How does a small protein hold on to a surface where oily side chains lie right beside charged ones? Covering leucine or phenylalanine releases ordered water, but covering lysine, arginine or glutamate strips away water that the charge would rather keep. That was the problem posed by a mostly helical site on a MarR family DNA-binding transcriptional regulator from Romboutsia. Every structure and binding outcome here came from computational prediction, and none was measured.

The target sequence was: MEFELVNRYKTEINKDFRKYAESVLKEYGFTVANLKYLFIIERNQGINLNEIATELNIDKAMVTRGIKKLVDLGYVNKNQDENDTRAYKLTLSDKGNQILNSLRGIFKEWFDKVTHDFSDEERTIYIKLMKKVYENRVYKS

The starting design, a 74-residue minibinder, was: SDLSGMSPAELAERRKELIDRIFDLMYQAMMPKYIPEDYLDPNSPEVQEAIDELLRQSAKADQELEAVEEAMAQ

Co-folded model of the target and the binder:
């Protein structure tokens, strides 16, 4: 009973969060999958396509497609590397930084909405318990 | 996984699982700075490595999602 209730709550909350997140990301013109490139560039201004592919351990062609979309939308600047004219250095534009900060705010707003009536202590405990559940999720299958 | 042996229903379910996983991973990667400091120090090597691992897992799931979506478009 409690497990079934918890599982239902998790499923419904996740569906609603996803709908909200997808609608916001679509308004900005990209998917949640593209978001990782904004984070890695934010943390590594000047990173090139090969370095992203290596760090994420994925196909360079996939990185190239994702970065091209972000450049076309004006979120990422692509500058030729003066030391290797076949490589490009990637930085976040001002628009890219603003959108990434706005997206962080939107996820916090969702959290605040679903915990709006928590005390500070309840909020802290909730986060702690969710972290424990998250860490226990892997039981080797 | 071997997508060529999956039914349309299996592909649709896998797609849903991958989308859910990508959202969860990216949400976690965005929020480590707001957890009380006795559990997370955002500047610690452990937190930075955890974020890097979340990004790698998200990138791997995204790569599989592209493959699943290509298989479904057949």
């Amino acid at each position: 009973m409690e497990f079934e209730l918890v599982n239902r709550y998790k499923t419904e909350i996740n569906k609603d969060f996803r709908k909200y997140a997808e609608s916001v990301l679509k308004e900005y013109g990209f998917t949640v999958a593209n978001l990782k490139y904004l984070f890695i560039i934010e943390r590594n201004q000047g990173i090139n396509l090969n370095e992203i592919a290596t760090e994420l351990n994925i196909d360079k062609a996939m990185v190239t497609r994702g970065i091209k979309k972000l450049v076309d939308l004006g979120y990422v600047n692509k500058n030729q590397d003066e030391n290797d004219t076949r490589a490009y250095k990637l930085t976040l534009s001002d628009k890219g930084n603003q959108i990434l900060n706005s997206l962080r705010g939107i996820f916090k707003e969702w959290f605040d909405k679903v915990t709006h009536d928590f005390s500070d202590e309840e909020r802290t405990i909730y986060i702690k318990l969710m972290k424990k559940v998250y860490e226990n999720r892997v039981y080797k299958s | 996984s071997d997508l060529s042996g999956m039914s349309p229903a299996e592909l649709a379910e896998r797609r849903k699982e991958l989308i859910d996983r990508i959202f969860d991973l990216m949400y976690q990667a965005m929020m480590p700075k707001y957890i009380p400091e006795d559990y997370l120090d955002p500047n610690s090597p452990e937190v930075q490595e955890a974020i890097d691992e979340l990004l790698r897992q998200s990138a791997k799931a995204d790569q599989e999602l592209e493959a699943v979506e290509e298989a479904m478009a057949q």

The binder faced the target with two helices. Each mutant was built from, and compared with, the parent sequence, meaning the best design up to that point.

The first mutant, I51V+A59L, altered the binder's second helix, where I51 lay against target R43 and A59 sat among target K36, L56 and I58. The pair was computed to be unfavorable, and no reliable complex emerged. Leucine may have crowded the alanine's space, though either mutation could have been responsible.

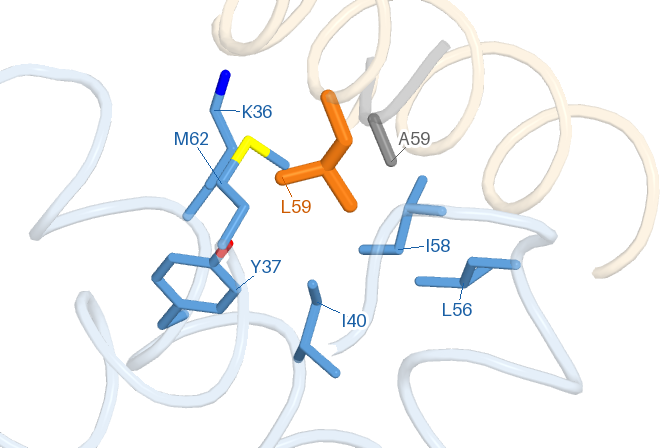
A59L is shown with target K36, L56 and I58, with the old side chain gray, the new one orange and target residues blue. Only one of the repeated predictions is pictured each time, with dashes for its possible hydrogen bonds; the description keeps to bonds found in a majority of the models.

In the first helix, M30I replaced a methionine touching target F39, L103 and F107. The predicted effect was neutral, so the parent sequence stayed. Isoleucine lost L103 but reached both phenylalanines, which was perhaps enough.

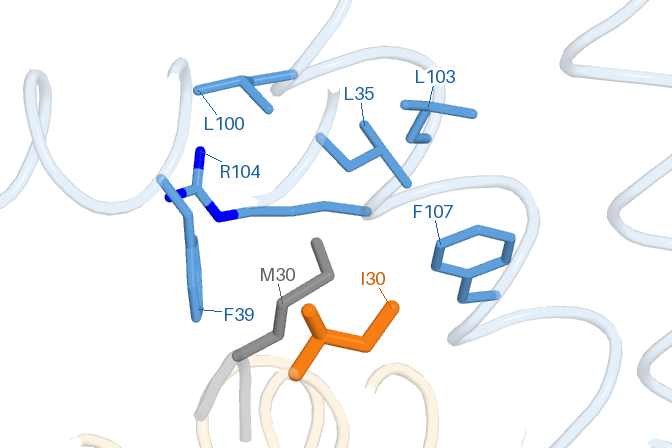
M30I is shown with target F39, L103 and F107.

One turn earlier, M26K changed a methionine nestled among target V32, L35, K36 and F39. This was expected to hurt badly, and the binder could not be placed with confidence. The likely difficulty was putting a positive charge into an oily patch, next to the target's own lysine.

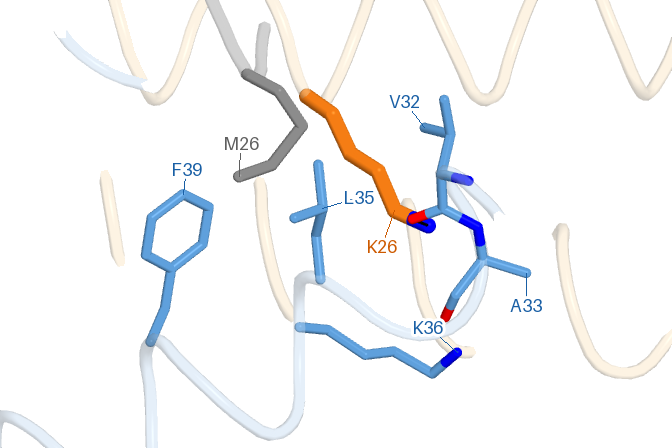
M26K appears among target V32, L35, K36 and F39.

Q28V exchanged a first-helix glutamine that had no lasting contact with the target. Predicted binding hardly moved, and the mutation was left behind. Valine found no partner either, consistent with a position outside the interface.

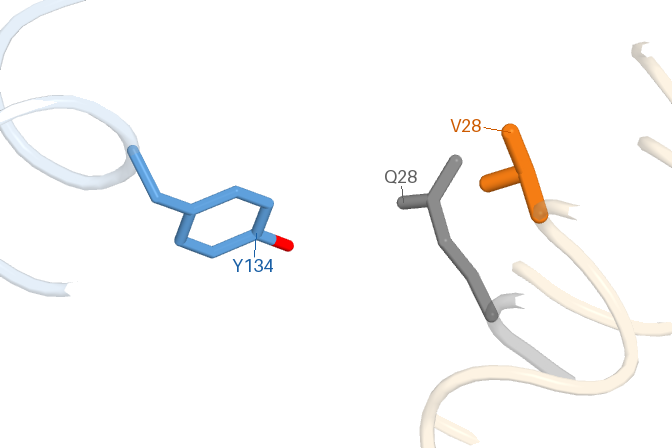
Q28V is drawn with target Y134.

I19R, also in the first helix, replaced an isoleucine that only grazed target R18 and E22. It was computed to be favorable and entered the parent sequence. R19 made a hydrogen bond through its backbone to target R18, while binder I22 and M30 lost target V32 and F107, respectively. A long side chain with a polar tip may have suited this charged edge, but a backbone bond did not explain a preference for arginine.

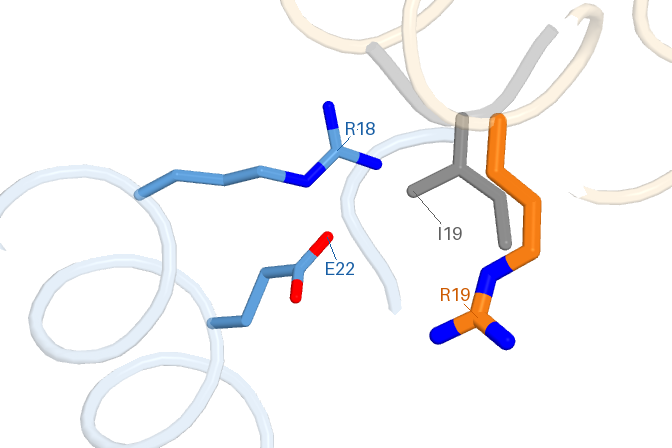
I19R is shown beside target R18 and E22.

D62P put proline into the second helix, in place of an aspartate that formed a salt bridge with target K36 and touched target M62. The computed result was strongly unfavorable, with no dependable binding arrangement. Proline offered no charge and could also have disrupted the helix.

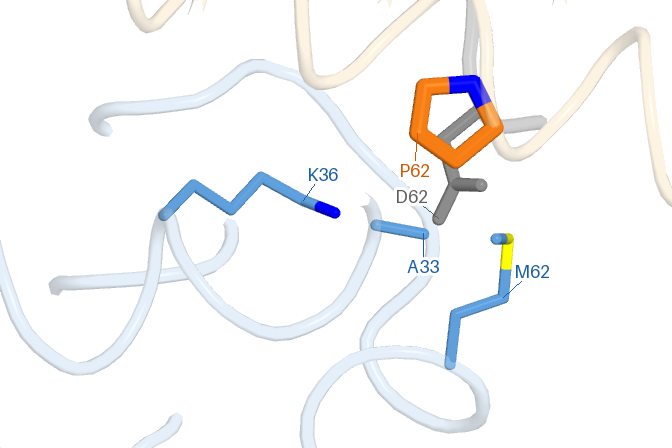
D62P appears with target A33, K36 and M62.

D62L replaced the same partner of target K36 with leucine. It too was expected to hurt greatly, and again the complex was uncertain. Since leucine sits comfortably in helices, the missing carboxylate became the simpler explanation for both mutants.

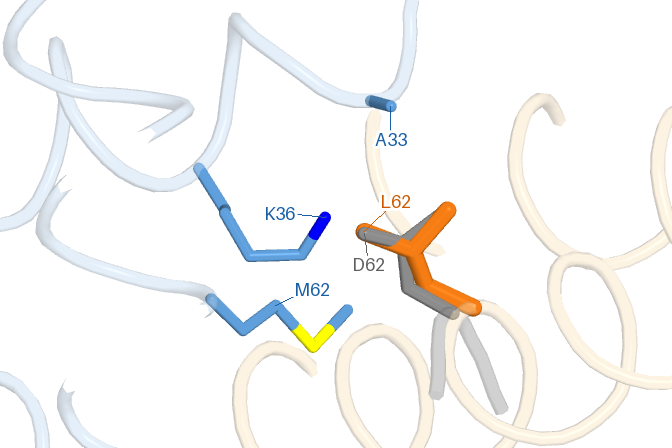
D62L is drawn with target A33, K36 and M62.

R19Y+D62E changed both the arginine whose backbone bonded to target R18 and the aspartate paired with target K36. Together they were computed to make little difference, and neither was kept. E62 preserved the salt bridge and touched target A33 and M62, while Y19 merely brushed target V32. Charge seemed to matter more than length at binder position 62, although the two mutations could have offset each other.

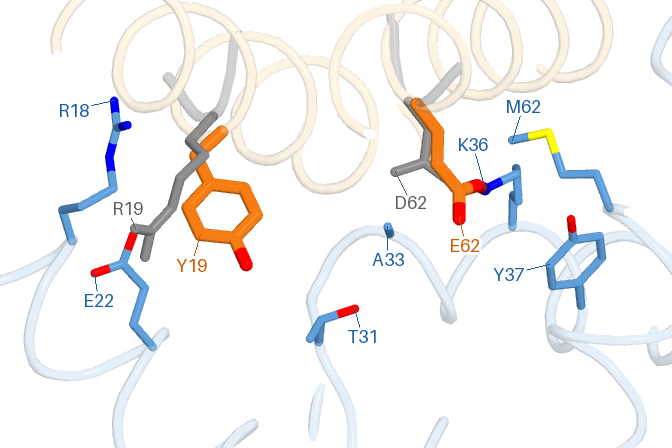
R19Y+D62E is shown with target R18, E22, A33, K36 and M62.

L55M+Q63A involved two second-helix residues: L55 rested on target K36 and F39, while Q63 touched target I58 and M62 and hydrogen-bonded to the backbone of target D59. The prediction was essentially unchanged, as was the parent sequence. Methionine additionally reached target I40 and L56, whereas alanine retained only M62. Broader packing may have balanced the lost hydrogen bond.

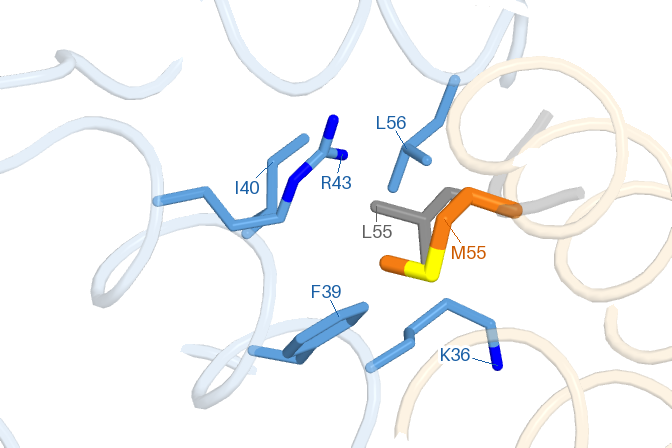
L55M appears among target K36, F39, I40 and L56.

S58V replaced a second-helix serine that scarcely reached target K36. This mutation was expected to help and was carried forward. Valine settled against K36, probably using the nonpolar stretch of carbons that connects a lysine's charge to its backbone. A charged target residue can offer a packing surface as well as an ion pair.

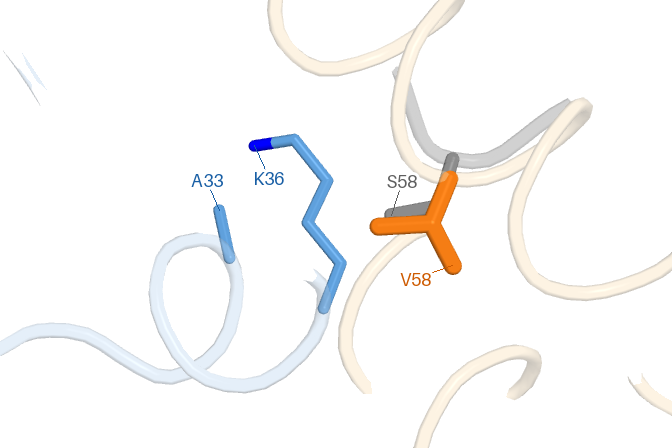
S58V is shown beside target A33 and K36.

G5S+I35F altered two binder loop residues, neither in steady contact with the target in the parent sequence. The combination was computed to be favorable, and both mutations were retained. S5 still had no partner, but F35 lay against target R104. Binder K33 gained packing on target F39 and a salt bridge to target E42, binder M30 traded target L103 for F107, and binder L55 lost target F39. An aromatic ring against arginine was a plausible source of the benefit, though neither mutation was tested alone.

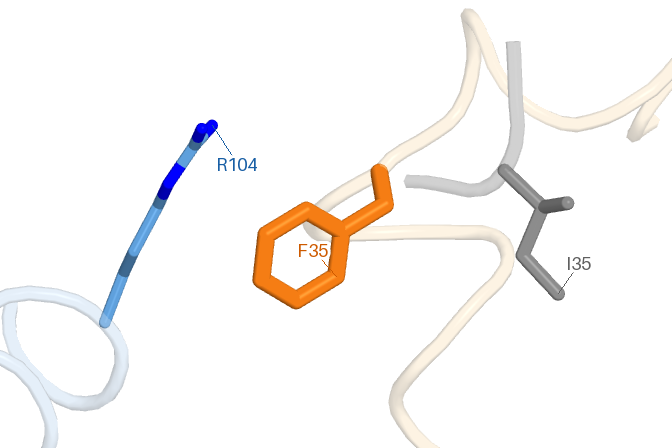
I35F is shown with target R104, the old binder laid onto the new pose.

F23N+V58S replaced a first-helix ring lying on target F17, R18, A21 and V32, along with the valine on target K36. The pair was expected to hurt severely. N23 hydrogen-bonded to target E22 in place of that packing, S58 hardly met K36, and binder R19 and D20 lost the salt bridges they had been making to target E22 and R18. Lost nonpolar contact at either position could have been the cause.

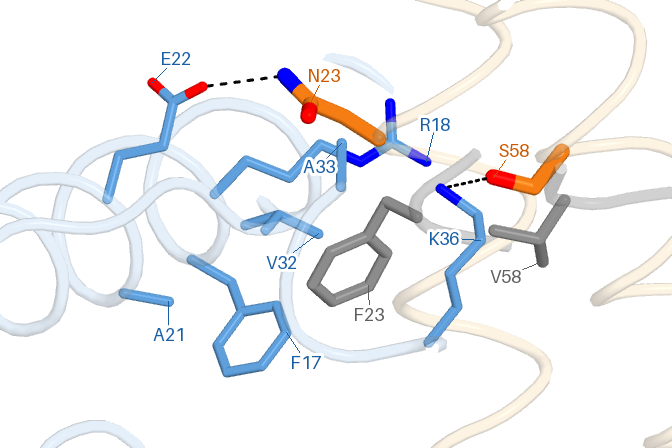
F23N+V58S appears with target F17, R18, A21, E22, V32 and K36.

K60W changed a second-helix lysine that skimmed target I58. The computed effect was negligible, and it was not adopted. Tryptophan leaned on target N57 and hydrogen-bonded to the target backbone at L56 and N57, so the added contacts alone did not account for the outcome.

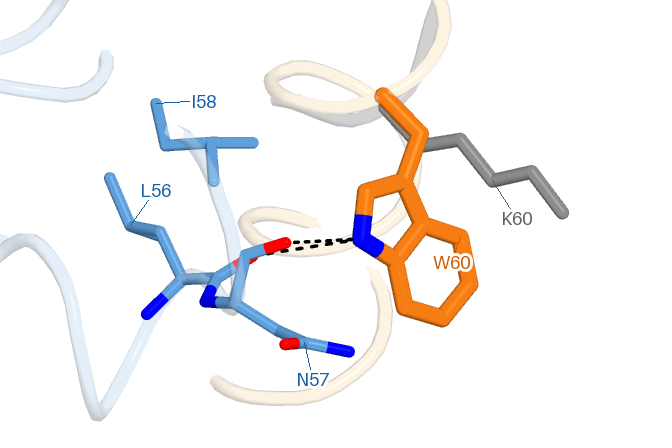
K60W is drawn with target L56, N57 and I58.

V58S, now by itself, exchanged the valine resting on target K36 for serine. It was computed to be highly unfavorable. Serine made only glancing contact there, and binder R19 lost its salt bridge to target E22, although binder L55 regained target F39. This supported a role for packing against the lysine. It also meant that the earlier double mutant could not establish the cost of F23N.

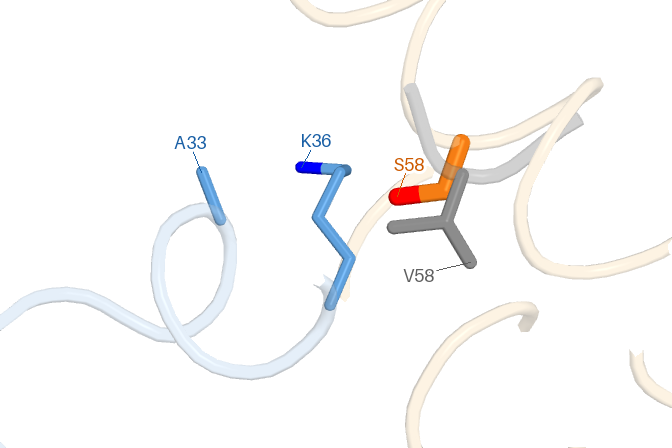
V58S is shown beside target A33 and K36.

In Y34S+A59L, the first-helix tyrosine had touched target F39, L100, L103 and R104, with hydrogen bonds to L100 and R104, and the alanine had sat among target K36, L56 and I58. These mutations were expected to hurt a great deal. S34 held no steady contact, and L59 reached only I58. Losing the ring's broad footprint was a likely cause, as was crowding by leucine, but their shares could not be separated.

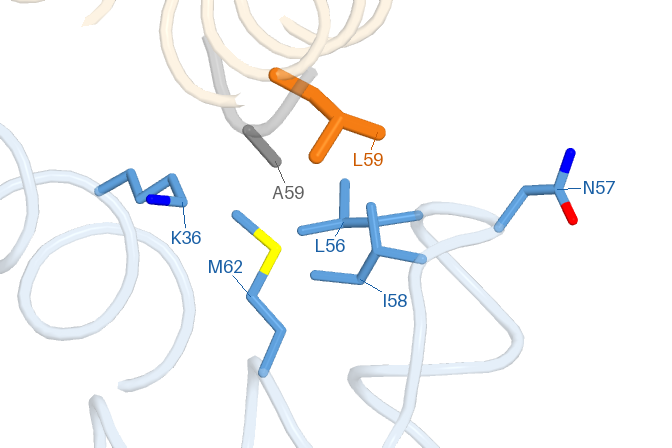
A59L appears with target K36, L56 and I58.

R56L replaced a second-helix arginine lying along target E55 and L56. The change was computed to be very unfavorable. The new leucine kept only target L56, and across the interface binder R19, M30 and K33 lost target E22, F107 and F39, respectively, despite some new packing elsewhere. Arginine may have complemented the nearby glutamate even without a salt bridge.

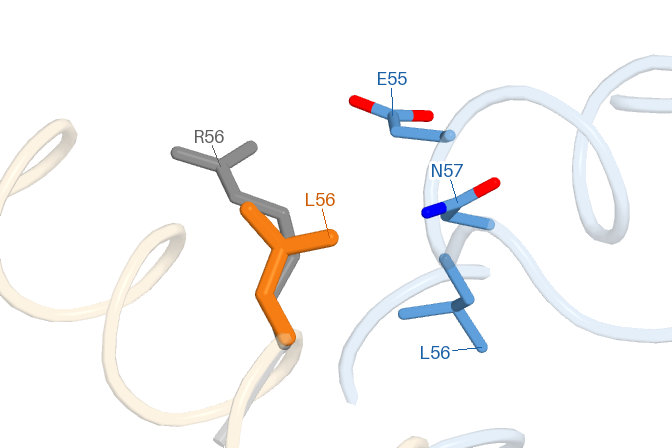
Binder R56L is shown with target E55, L56 and N57.

D62Y placed tyrosine where aspartate had paired with target K36 and touched target A33 and M62. It was expected to hurt substantially, and no trustworthy complex was obtained. Like proline and leucine, tyrosine lacked the negative charge, and its hydroxyl was apparently no substitute.

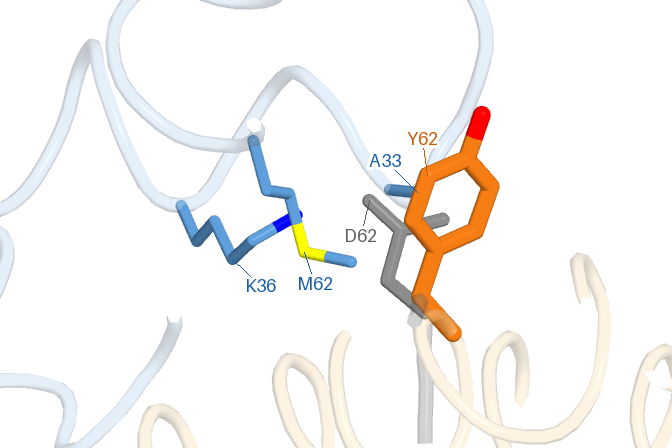
D62Y is drawn with target A33, K36 and M62.

D20T+M30H altered the first helix, where D20 formed a salt bridge with target R18 and M30 lay against target L35, F39 and F107. Computed to be sharply unfavorable, this mutant left the binder's position unresolved. Removing an ion pair or bringing a polar ring into an oily patch could each have contributed.

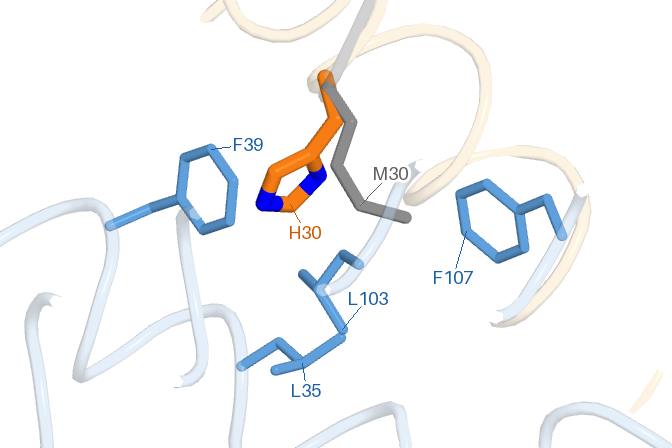
M30H is shown with target L35, F39 and F107, the mutant laid onto the earlier design's pose.

I51Y exchanged the second-helix isoleucine that rested on target R43. This was expected to hurt considerably. Tyrosine kept R43 and added target F39, but binder K33 lost F39, binder M30 lost target F107, and binder R19 lost its salt bridge to target E22. The larger ring may have won its contact by disturbing others.

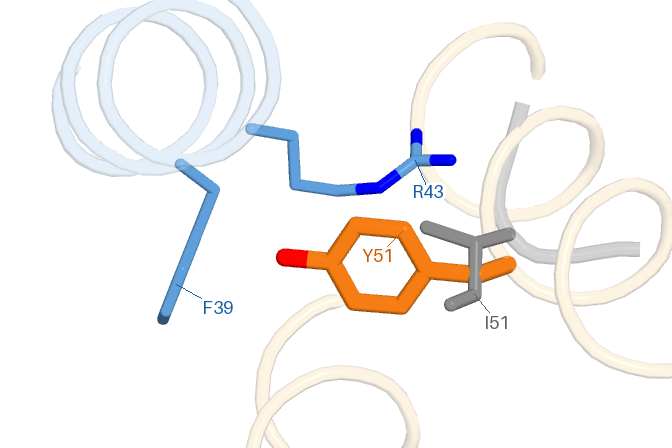
I51Y appears beside target F39 and R43.

The best design overall therefore carried G5S+I19R+I35F+S58V, a combination computed to be far more favorable than the start, with a confidently predicted interface.

Its sequence was: SDLSSMSPAELAERRKELRDRIFDLMYQAMMPKYFPEDYLDPNSPEVQEAIDELLRQVAKADQELEAVEEAMAQ

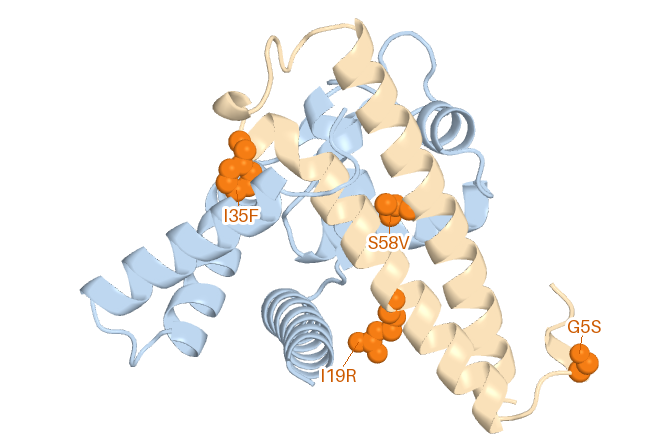
The whole final complex is shown with the target pale blue, the binder pale orange and the side chains that differ from the start as orange spheres.

So what did this target want from a binder? The predictions favored a nonpolar face on the first helix, where binder F23, M26, Y27, M30 and Y34 covered the patch around target V32, F39 and F107, and isoleucine was tolerated at position 30. On the second helix they favored addressing both parts of target K36, with valine at binder position 58 for packing and an acid at 62 for the charge. Around that core, binder R19, D20, K33, D52 and E66 paired with target E22, R18, E42, R43 and R65, respectively. Arginine was preferred to leucine at binder position 56, and a ring at 35 probably suited target R104.

The predictions argued against lysine at binder position 26, serine at 58, tyrosine at 51 and uncharged residues at 62. Less certainly, because these came only in pairs, they disfavored polar replacements at 23, 30 and 34, loss of the acid at 20, and extra bulk at 59.